Side-chain swaps in a nanobody modelled against a Streptomyces anti-sigma factor antagonist

The surface that the nanobody covered on this Streptomyces anti-sigma factor antagonist was mostly helical, with aliphatic side chains lying alongside polar and charged ones. All structures were computed, and the binding outcomes were predicted from them rather than measured.

Target sequence: MSDLTFTVEASPSGQCVLDVTGDLDLHTAHRLQHTLDGLAFAGGLVIDLSGVTYCDSTGLTALVGAYRRTQAEHTGFALCGTSQELTRIFQIVGIDQIVAMYDTADQASQALRDAAGRAR

Starting nanobody sequence: QVQLQESGGGLVQAGGSLRLSCAASGSISSFLLVGWYRQAPGKLRELVAAILNDGFTMYADSVKGRFTISRDNAKNTVYLQMNSLKAEDTAVYYCNAVRDTSRGLEKYWGQGTQVTVSS

The predicted pose of the binder on its target:
């Protein structure tokens, strides 16, 4: 039985860090979108995937949907904590060349802060 | 089983435009996404643009605002409109498709079409 849970934190520099745990798939991906609908991420959005145990193409599409929202709002987006398998899936699709990926939420948050400073 | 055929490449002067086509042997609506990659001599193949089955488009920063990807499901064809071409856009351009199958994600490539931008 698929389950997906979330923890929302603010980084010290103002990024929204969404910690995702469980299976991200056809049964659960809608919960990600619903959670994002209730979040403010003007300082950037980091999705921490370190707790994700399974991700199918519906889950992948939901992550692209999160990216899509940040682009519409002109804010930064990064992923972190991806397993070796999930990283390979992103590489097959080519998303790794467009979406920034880091090992940890702290690294991702710092990268988004640095990128925002450079854009000024 | 899936065959992708690019066309529309050629020689064009800087500032010019070119439209690439990618014709698929099967229904393009069955793919998770279709995209374009390019490879310049001595460089790794890089993603240029992609269009998902729901119509969402993504672009590399280097082409954003100049290139547009689109699809025509009835013709099983994906297009890349390239405007304001620069010498840096010179490369072999490859059509790519990804399908979600019971065995996982499968990636298919065309043979490539040469784009040369003269200064």
């Amino acid at each position: 039985m698929s389950d997906l849970t979330f923890t929302v934190e603010a980084s010290p520099s103002g990024q929204c860090v969404l910690d995702v745990t469980g299976d991200l798939d056809l049964h659960t991906a809608h919960r990600l979108q619903h959670t994002l609908d209730g979040l403010a991420f003007a300082g950037g959005l980091v999705i921490d995937l370190s707790g994700v145990t399974y991700c199918d193409s519906t889950g992948l599409t939901a992550l692209v949907g999160a990216y899509r929202r940040t682009q519409a709002e002109h804010t930064g987006f990064a992923l972190c904590g991806t397993s070796q398998e999930l990283t390979r899936i992103f590489q097959i699709v080519g998303i790794d060349q467009i979406v920034a990926m880091y090992d940890t939420a702290d690294q991702a948050s710092q990268a988004l802060r640095d990128a925002a400073g450079r854009a000024r | 089983q899936v065959q992708l055929q690019e066309s529309g490449g050629g020689l064009v002067q800087a500032g010019g435009s070119l439209r690439l086509s990618c014709a698929a042997s099967g229904s393009i609506s069955s793919f998770l996404l279709v995209g374009w990659y390019r490879q310049a001599p001595g460089k790794l193949r890089e993603l240029v643009a992609a269009i998902l089955n729901d119509g969402f488009t993504m672009y590399a920063d280097s082409v954003k605002g100049r290139f547009t990807i689109s699809r025509d499901n009835a013709k099983n064809t994906v297009y890349l409109q390239m405007n304001s071409l620069k010498a840096e856009d010179t490369a072999v351009y490859y059509c790519n498709a990804v399908r979600d199958t019971s065995r996982g994600l499968e990636k298919y490539w065309g043979q490539g079409t040469q784009v040369t931008v003269s200064s």

Residues were numbered sequentially along each chain, without an antibody numbering scheme. Each variant was made from, and compared with, the parent sequence, meaning the best design up to that point.

1. Swapping Leu33 to Asn in CDR1, Phe56 to Ile in CDR2 and Lys107 to Glu in CDR3 strengthened predicted binding. Asn33 kept leucine's contact with target Val93 and added a hydrogen bond to its backbone. Ile56 still lay against target Val64 and Arg68 but exchanged Tyr67 for Thr61. Glu107 stayed on target Ile92 without lysine's backbone hydrogen bond, and binder Asp54 lost its salt bridge to target Arg68. No swap could be credited alone, and all three entered the parent sequence.

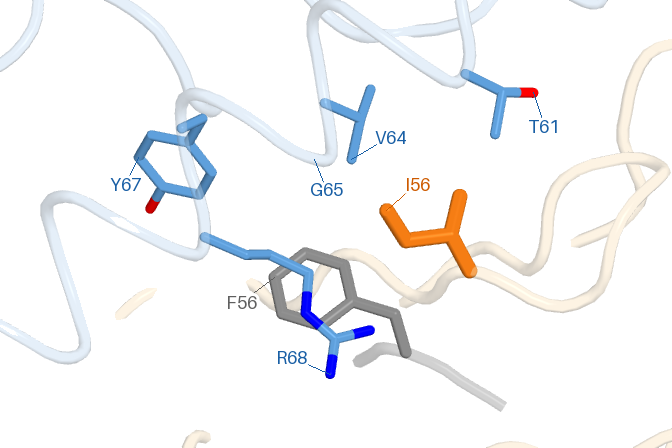
Phe56 to Ile near target Thr61, Val64, Tyr67 and Arg68, with the old side chain gray, the new one orange and target residues blue. Each close-up shows one of several predicted models, with close polar atoms joined by dashes; only those that persist from model to model count as bonds in the text.

2. With Asn33 to Tyr and Leu105 to Phe in CDR3, predicted binding was much weaker. No reliable complex emerged. Asn33 had bonded to the backbone of target Val93, and Leu105 had rested on target Ile89 and Ile92; either ring may have been too bulky for its site.

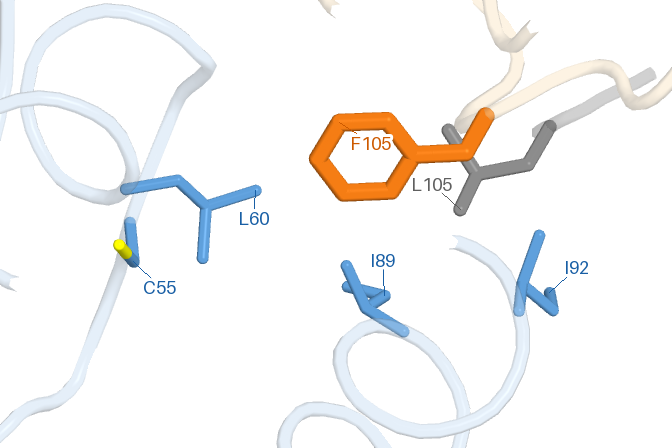
Leu105 to Phe near target Leu60, Ile89 and Ile92.

3. Leu32 to Met in CDR1, Ile56 to Val and Leu105 to Asp together weakened predicted binding. Met32 preserved the contacts with target Ser57, Leu60 and Val93, but the shorter Val56 no longer reached target Arg68. Asp105 gave up target Ile89 and formed a salt bridge with Arg88, which apparently did not offset the lost packing.

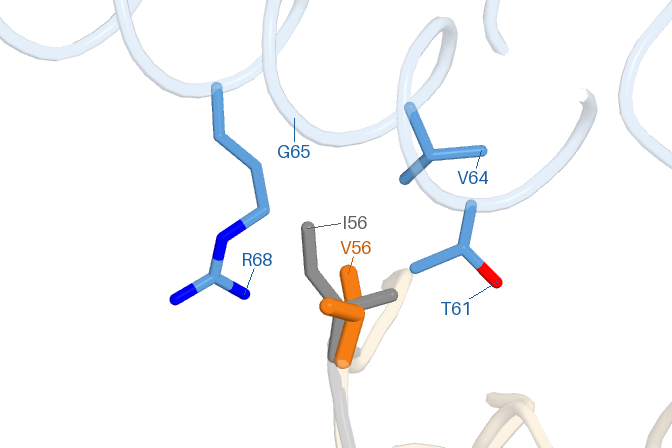
Ile56 to Val near target Thr61, Val64 and Arg68.

4. Glu107 to His alone made predicted binding much weaker. Glutamate had lain against target Ile92, whereas the histidine variant could not be docked with confidence. That single contact did not explain so large an effect.

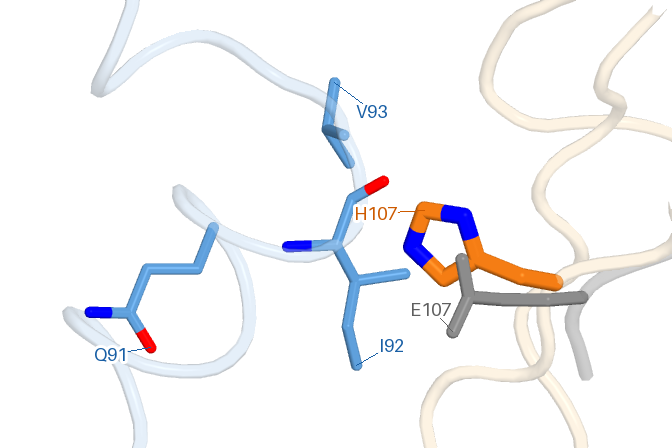
Glu107 to His, laid onto the parent's pose, near target Gln91, Ile92 and Val93.

5. Predicted binding was far weaker after Leu52 to Lys in CDR2. Leucine had sat against target Leu60, Thr61 and Val64, and lysine left no dependable binding arrangement. Burying a charge on this largely nonpolar patch was probably costly.

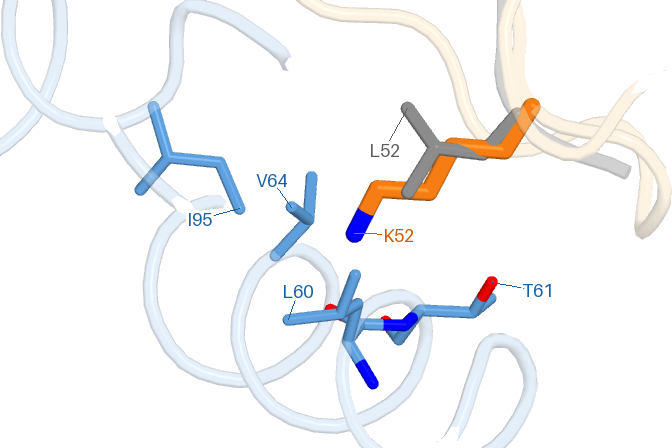
Leu52 to Lys, laid onto the parent's pose, near target Leu60, Thr61 and Val64.

6. Combining Asp54 to Phe in CDR2, Leu105 to Glu and Glu107 to Lys gave much weaker predicted binding. The original residues had touched target Thr61, Ile89 and Ile92, and the variant's placement was uncertain. A charge facing two isoleucines was a plausible liability at position 105, but the three effects could not be separated.

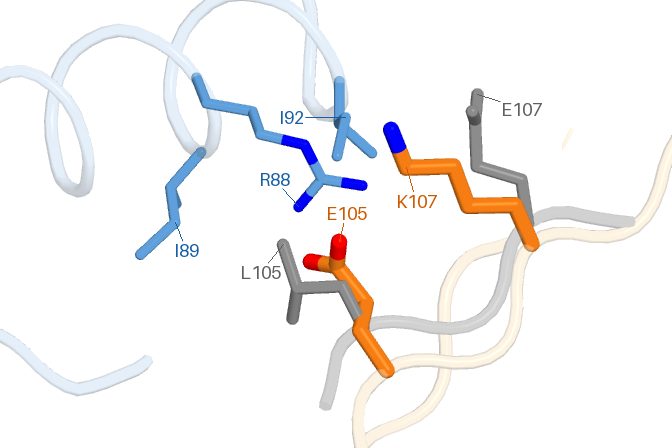
Leu105 to Glu and Glu107 to Lys, laid onto the parent's pose, near target Arg88, Ile89 and Ile92.

7. The single swap Asn33 to Trp sharply weakened predicted binding. It removed the amide that had bonded to the backbone of target Val93, and no credible complex resulted. Together with the tyrosine variant, this suggested little room for a large ring there.

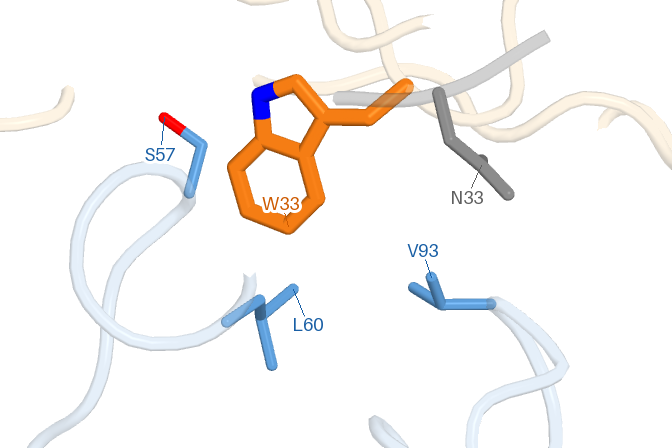
Asn33 to Trp near target Ser57, Leu60 and Val93.

8. For Asn53 to His in CDR2, with Val98 to Ile and Glu107 to Asp in CDR3, predicted binding was weaker. His53 lost asparagine's hydrogen bond to target Ser57 and only grazed Thr61. Ile98 met target Ile92 as valine had, while Asp107, one methylene shorter than glutamate, no longer held its contact with that residue. Either loss could have contributed.

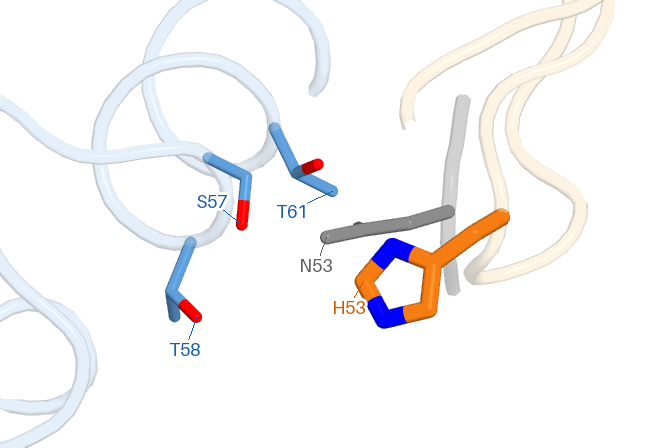
Asn53 to His near target Ser57, Thr58 and Thr61.

9. Leu32 to Asp, made alone, weakened predicted binding. Aspartate gained a hydrogen bond to target Ser57 but surrendered leucine's contacts with Leu60 and Val93. Covering those nonpolar residues seemed to be worth more than the new bond.

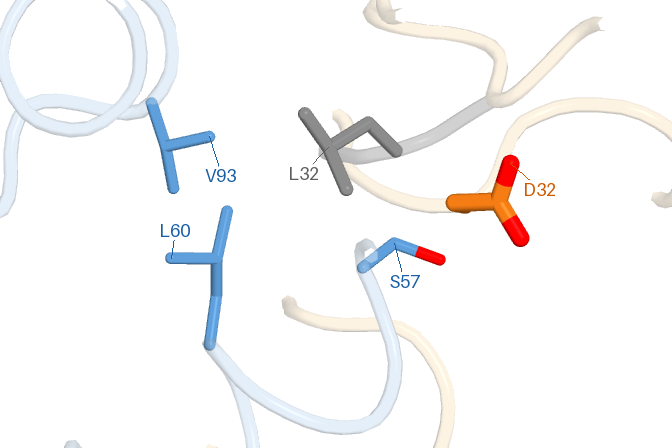
Leu32 to Asp near target Ser57, Leu60 and Val93.

10. Leu52 to Trp produced much stronger predicted binding. Leucine had touched target Leu60, Thr61 and Val64; the indole lay on Leu60 and Val64 and reached across to Val93 and Ile95. Binder Val98 gained contact with target Val93, and binder Asp100 bonded to target Ser57. Hydrogen bonds from binder Thr57 to target Arg68 and from binder Lys64 to target Tyr67 disappeared, but fuller burial of the hydrophobic patch probably outweighed them. Trp52 joined the parent sequence.

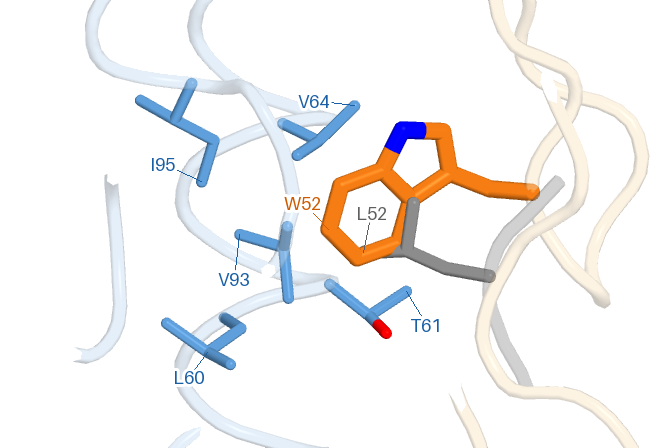
Leu52 to Trp among target Leu60, Thr61, Val64, Val93 and Ile95.

11. A variant carrying Leu32 to Tyr, Asn33 to Ser and Ile56 to Val had far weaker predicted binding. Tyr32 added hydrogen bonds to target Ser57 and Thr61 and contacts with Leu60 and Val93. However, Ser33 lost the backbone bond to target Val93, Val56 lost target Val64, and binder Trp52 came away from target Leu60. The tyrosine may have competed with the tryptophan for space.

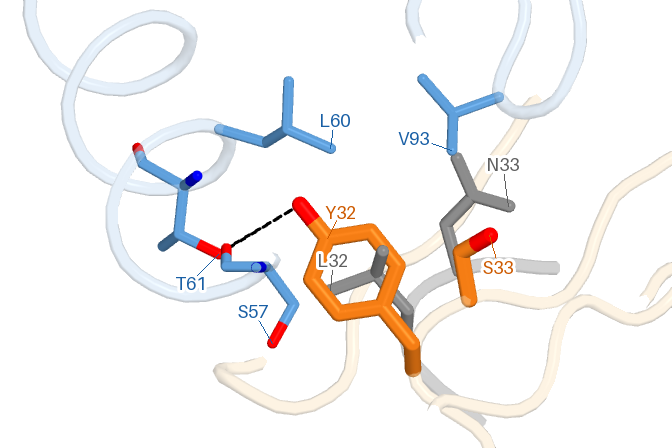
Leu32 to Tyr and Asn33 to Ser near target Ser57, Leu60, Thr61 and Val93.

12. Predicted binding became much weaker when Trp52 to Glu and Met58 to Pro in CDR2 were combined with Leu105 to Ile. No trustworthy complex was obtained. Glutamate put a charge in place of the indole, and proline removed a side chain that had covered target Val64, Tyr67 and Ile98. Either seemed more disruptive than the conservative swap beside target Ile89 and Ile92, although none was isolated.

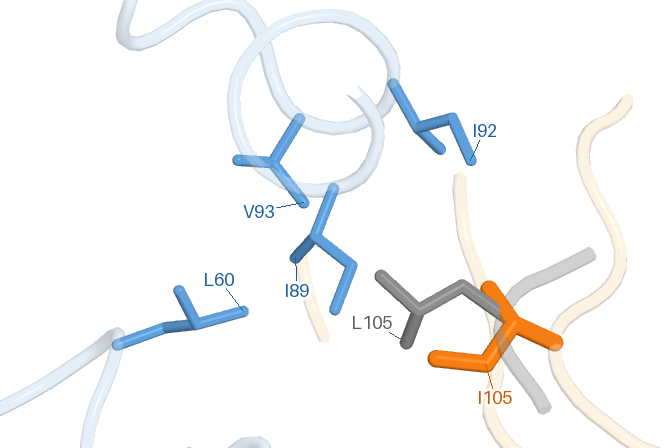
Leu105 to Ile, laid onto the parent's pose, near target Ile89, Ile92 and Val93.

13. Asp54 to Asn with Arg99 to Lys in CDR3 gave stronger predicted binding. Asn54 only brushed target Thr61, against which aspartate had rested, and neither residue at position 99 made a lasting contact with the target. The contacts therefore did not account for the gain. Both swaps were carried into the parent sequence.

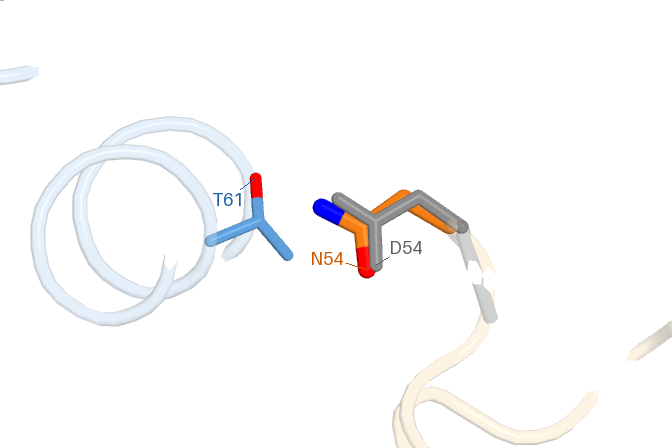
Asp54 to Asn near target Thr61.

14. Pairing Asn33 to Ser with Ile56 to Leu weakened predicted binding. Leu56 retained isoleucine's contacts with target Val64 and Arg68, whereas Ser33 again failed to bond to the backbone of target Val93. Serine's shorter reach was the likelier cause, though the altered shape at position 56 could also have mattered.

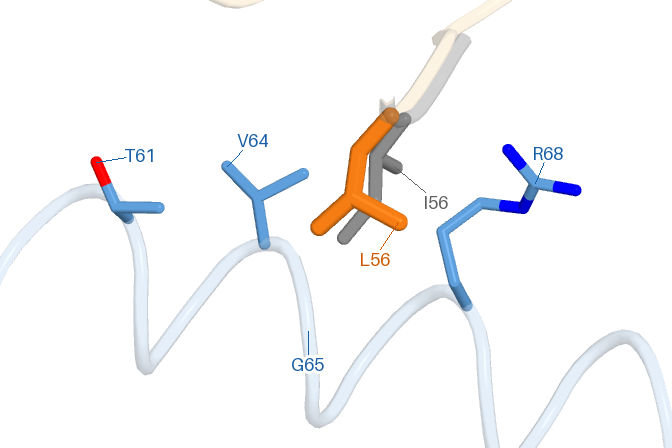
Ile56 to Leu near target Thr61, Val64 and Arg68.

15. After Leu32 to His and Trp52 to Leu, predicted binding was much weaker. His32 formed hydrogen bonds to target Ser57 and Thr61, and the bonds from binder Thr57 and Lys64 to target Arg68 and Tyr67 returned. Yet Leu52 missed target Leu60, Val93 and Ile95, and binder Ile56 left target Val64. Once more, added polar contacts appeared not to compensate for lost hydrophobic coverage.

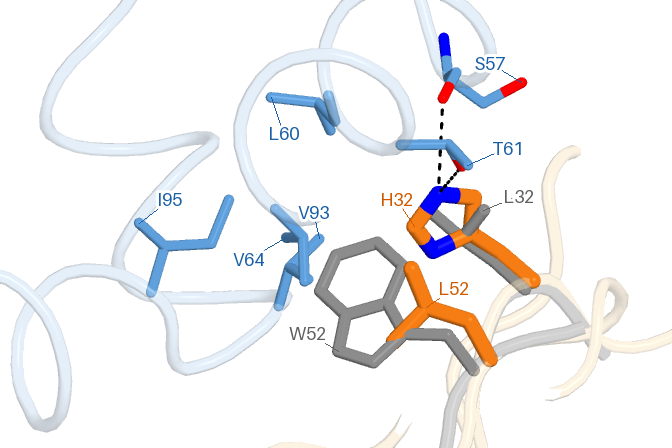
Trp52 to Leu and Leu32 to His near target Ser57, Leu60, Thr61, Val64, Val93 and Ile95.

16. Leu32 to Tyr, Trp52 to Ala and Asn54 to Thr left predicted binding far weaker. The variant had no well-defined position on the target. Leu32 had touched only target Ser57 and Asn54 had skimmed Thr61, so the most plausible cause was alanine's inability to cover the five target residues beneath the indole.

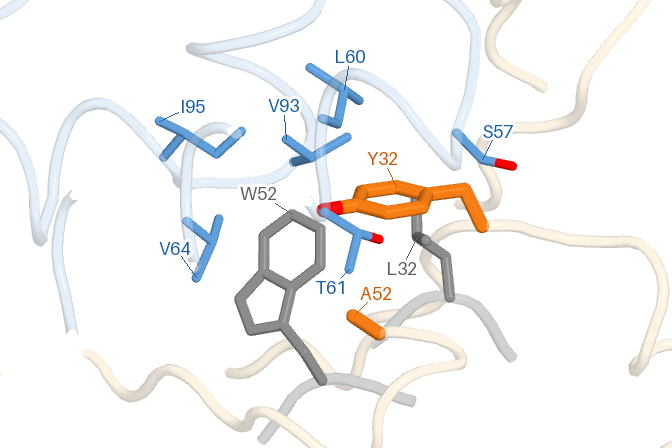
Leu32 to Tyr and Trp52 to Ala near target Ser57, Leu60, Thr61, Val64, Val93 and Ile95.

The best design overall was variant 13, with a confidently modelled interface and much stronger predicted binding than the starting nanobody. It carried Leu33 to Asn, Leu52 to Trp, Asp54 to Asn, Phe56 to Ile, Arg99 to Lys and Lys107 to Glu.

Final nanobody sequence: QVQLQESGGGLVQAGGSLRLSCAASGSISSFLNVGWYRQAPGKLRELVAAIWNNGITMYADSVKGRFTISRDNAKNTVYLQMNSLKAEDTAVYYCNAVKDTSRGLEEYWGQGTQVTVSS

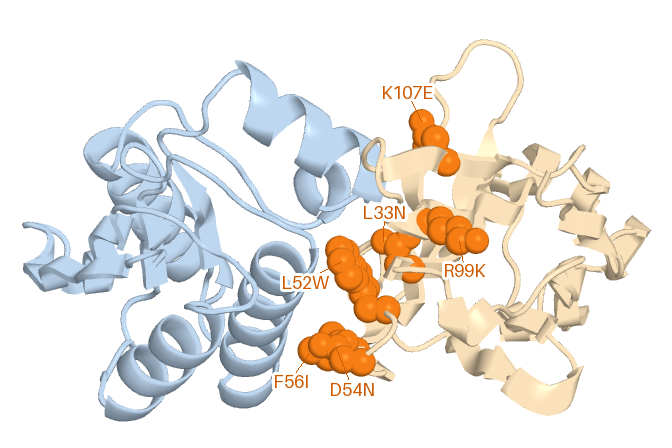
The final complex, with the target pale blue, the binder pale orange and side chains that differ from the start shown as orange spheres.

Above all, the predictions favored tryptophan at binder position 52, spanning target Leu60, Thr61, Val64, Val93 and Ile95. Around it, the best model placed nonpolar side chains: Leu32 by target Ser57, Ile56 and Met58 over target Val64, and Val98 and Leu105 on target Ile92, where binder Glu107 also lay. Framework Leu47, never varied, covered target Gly94, Gln97 and Ile98. The favored polar contacts included binder Asn33 to the backbone of target Val93 and binder Asp100 to target Ser57. The predictions argued against a charged or small residue at binder position 52, a large ring at 33, aspartate at 32 and histidine at 107, and more tentatively against serine at 33 or an acid at 105. Extra hydrogen bonds or salt bridges were generally not favored when they came at the expense of hydrophobic packing.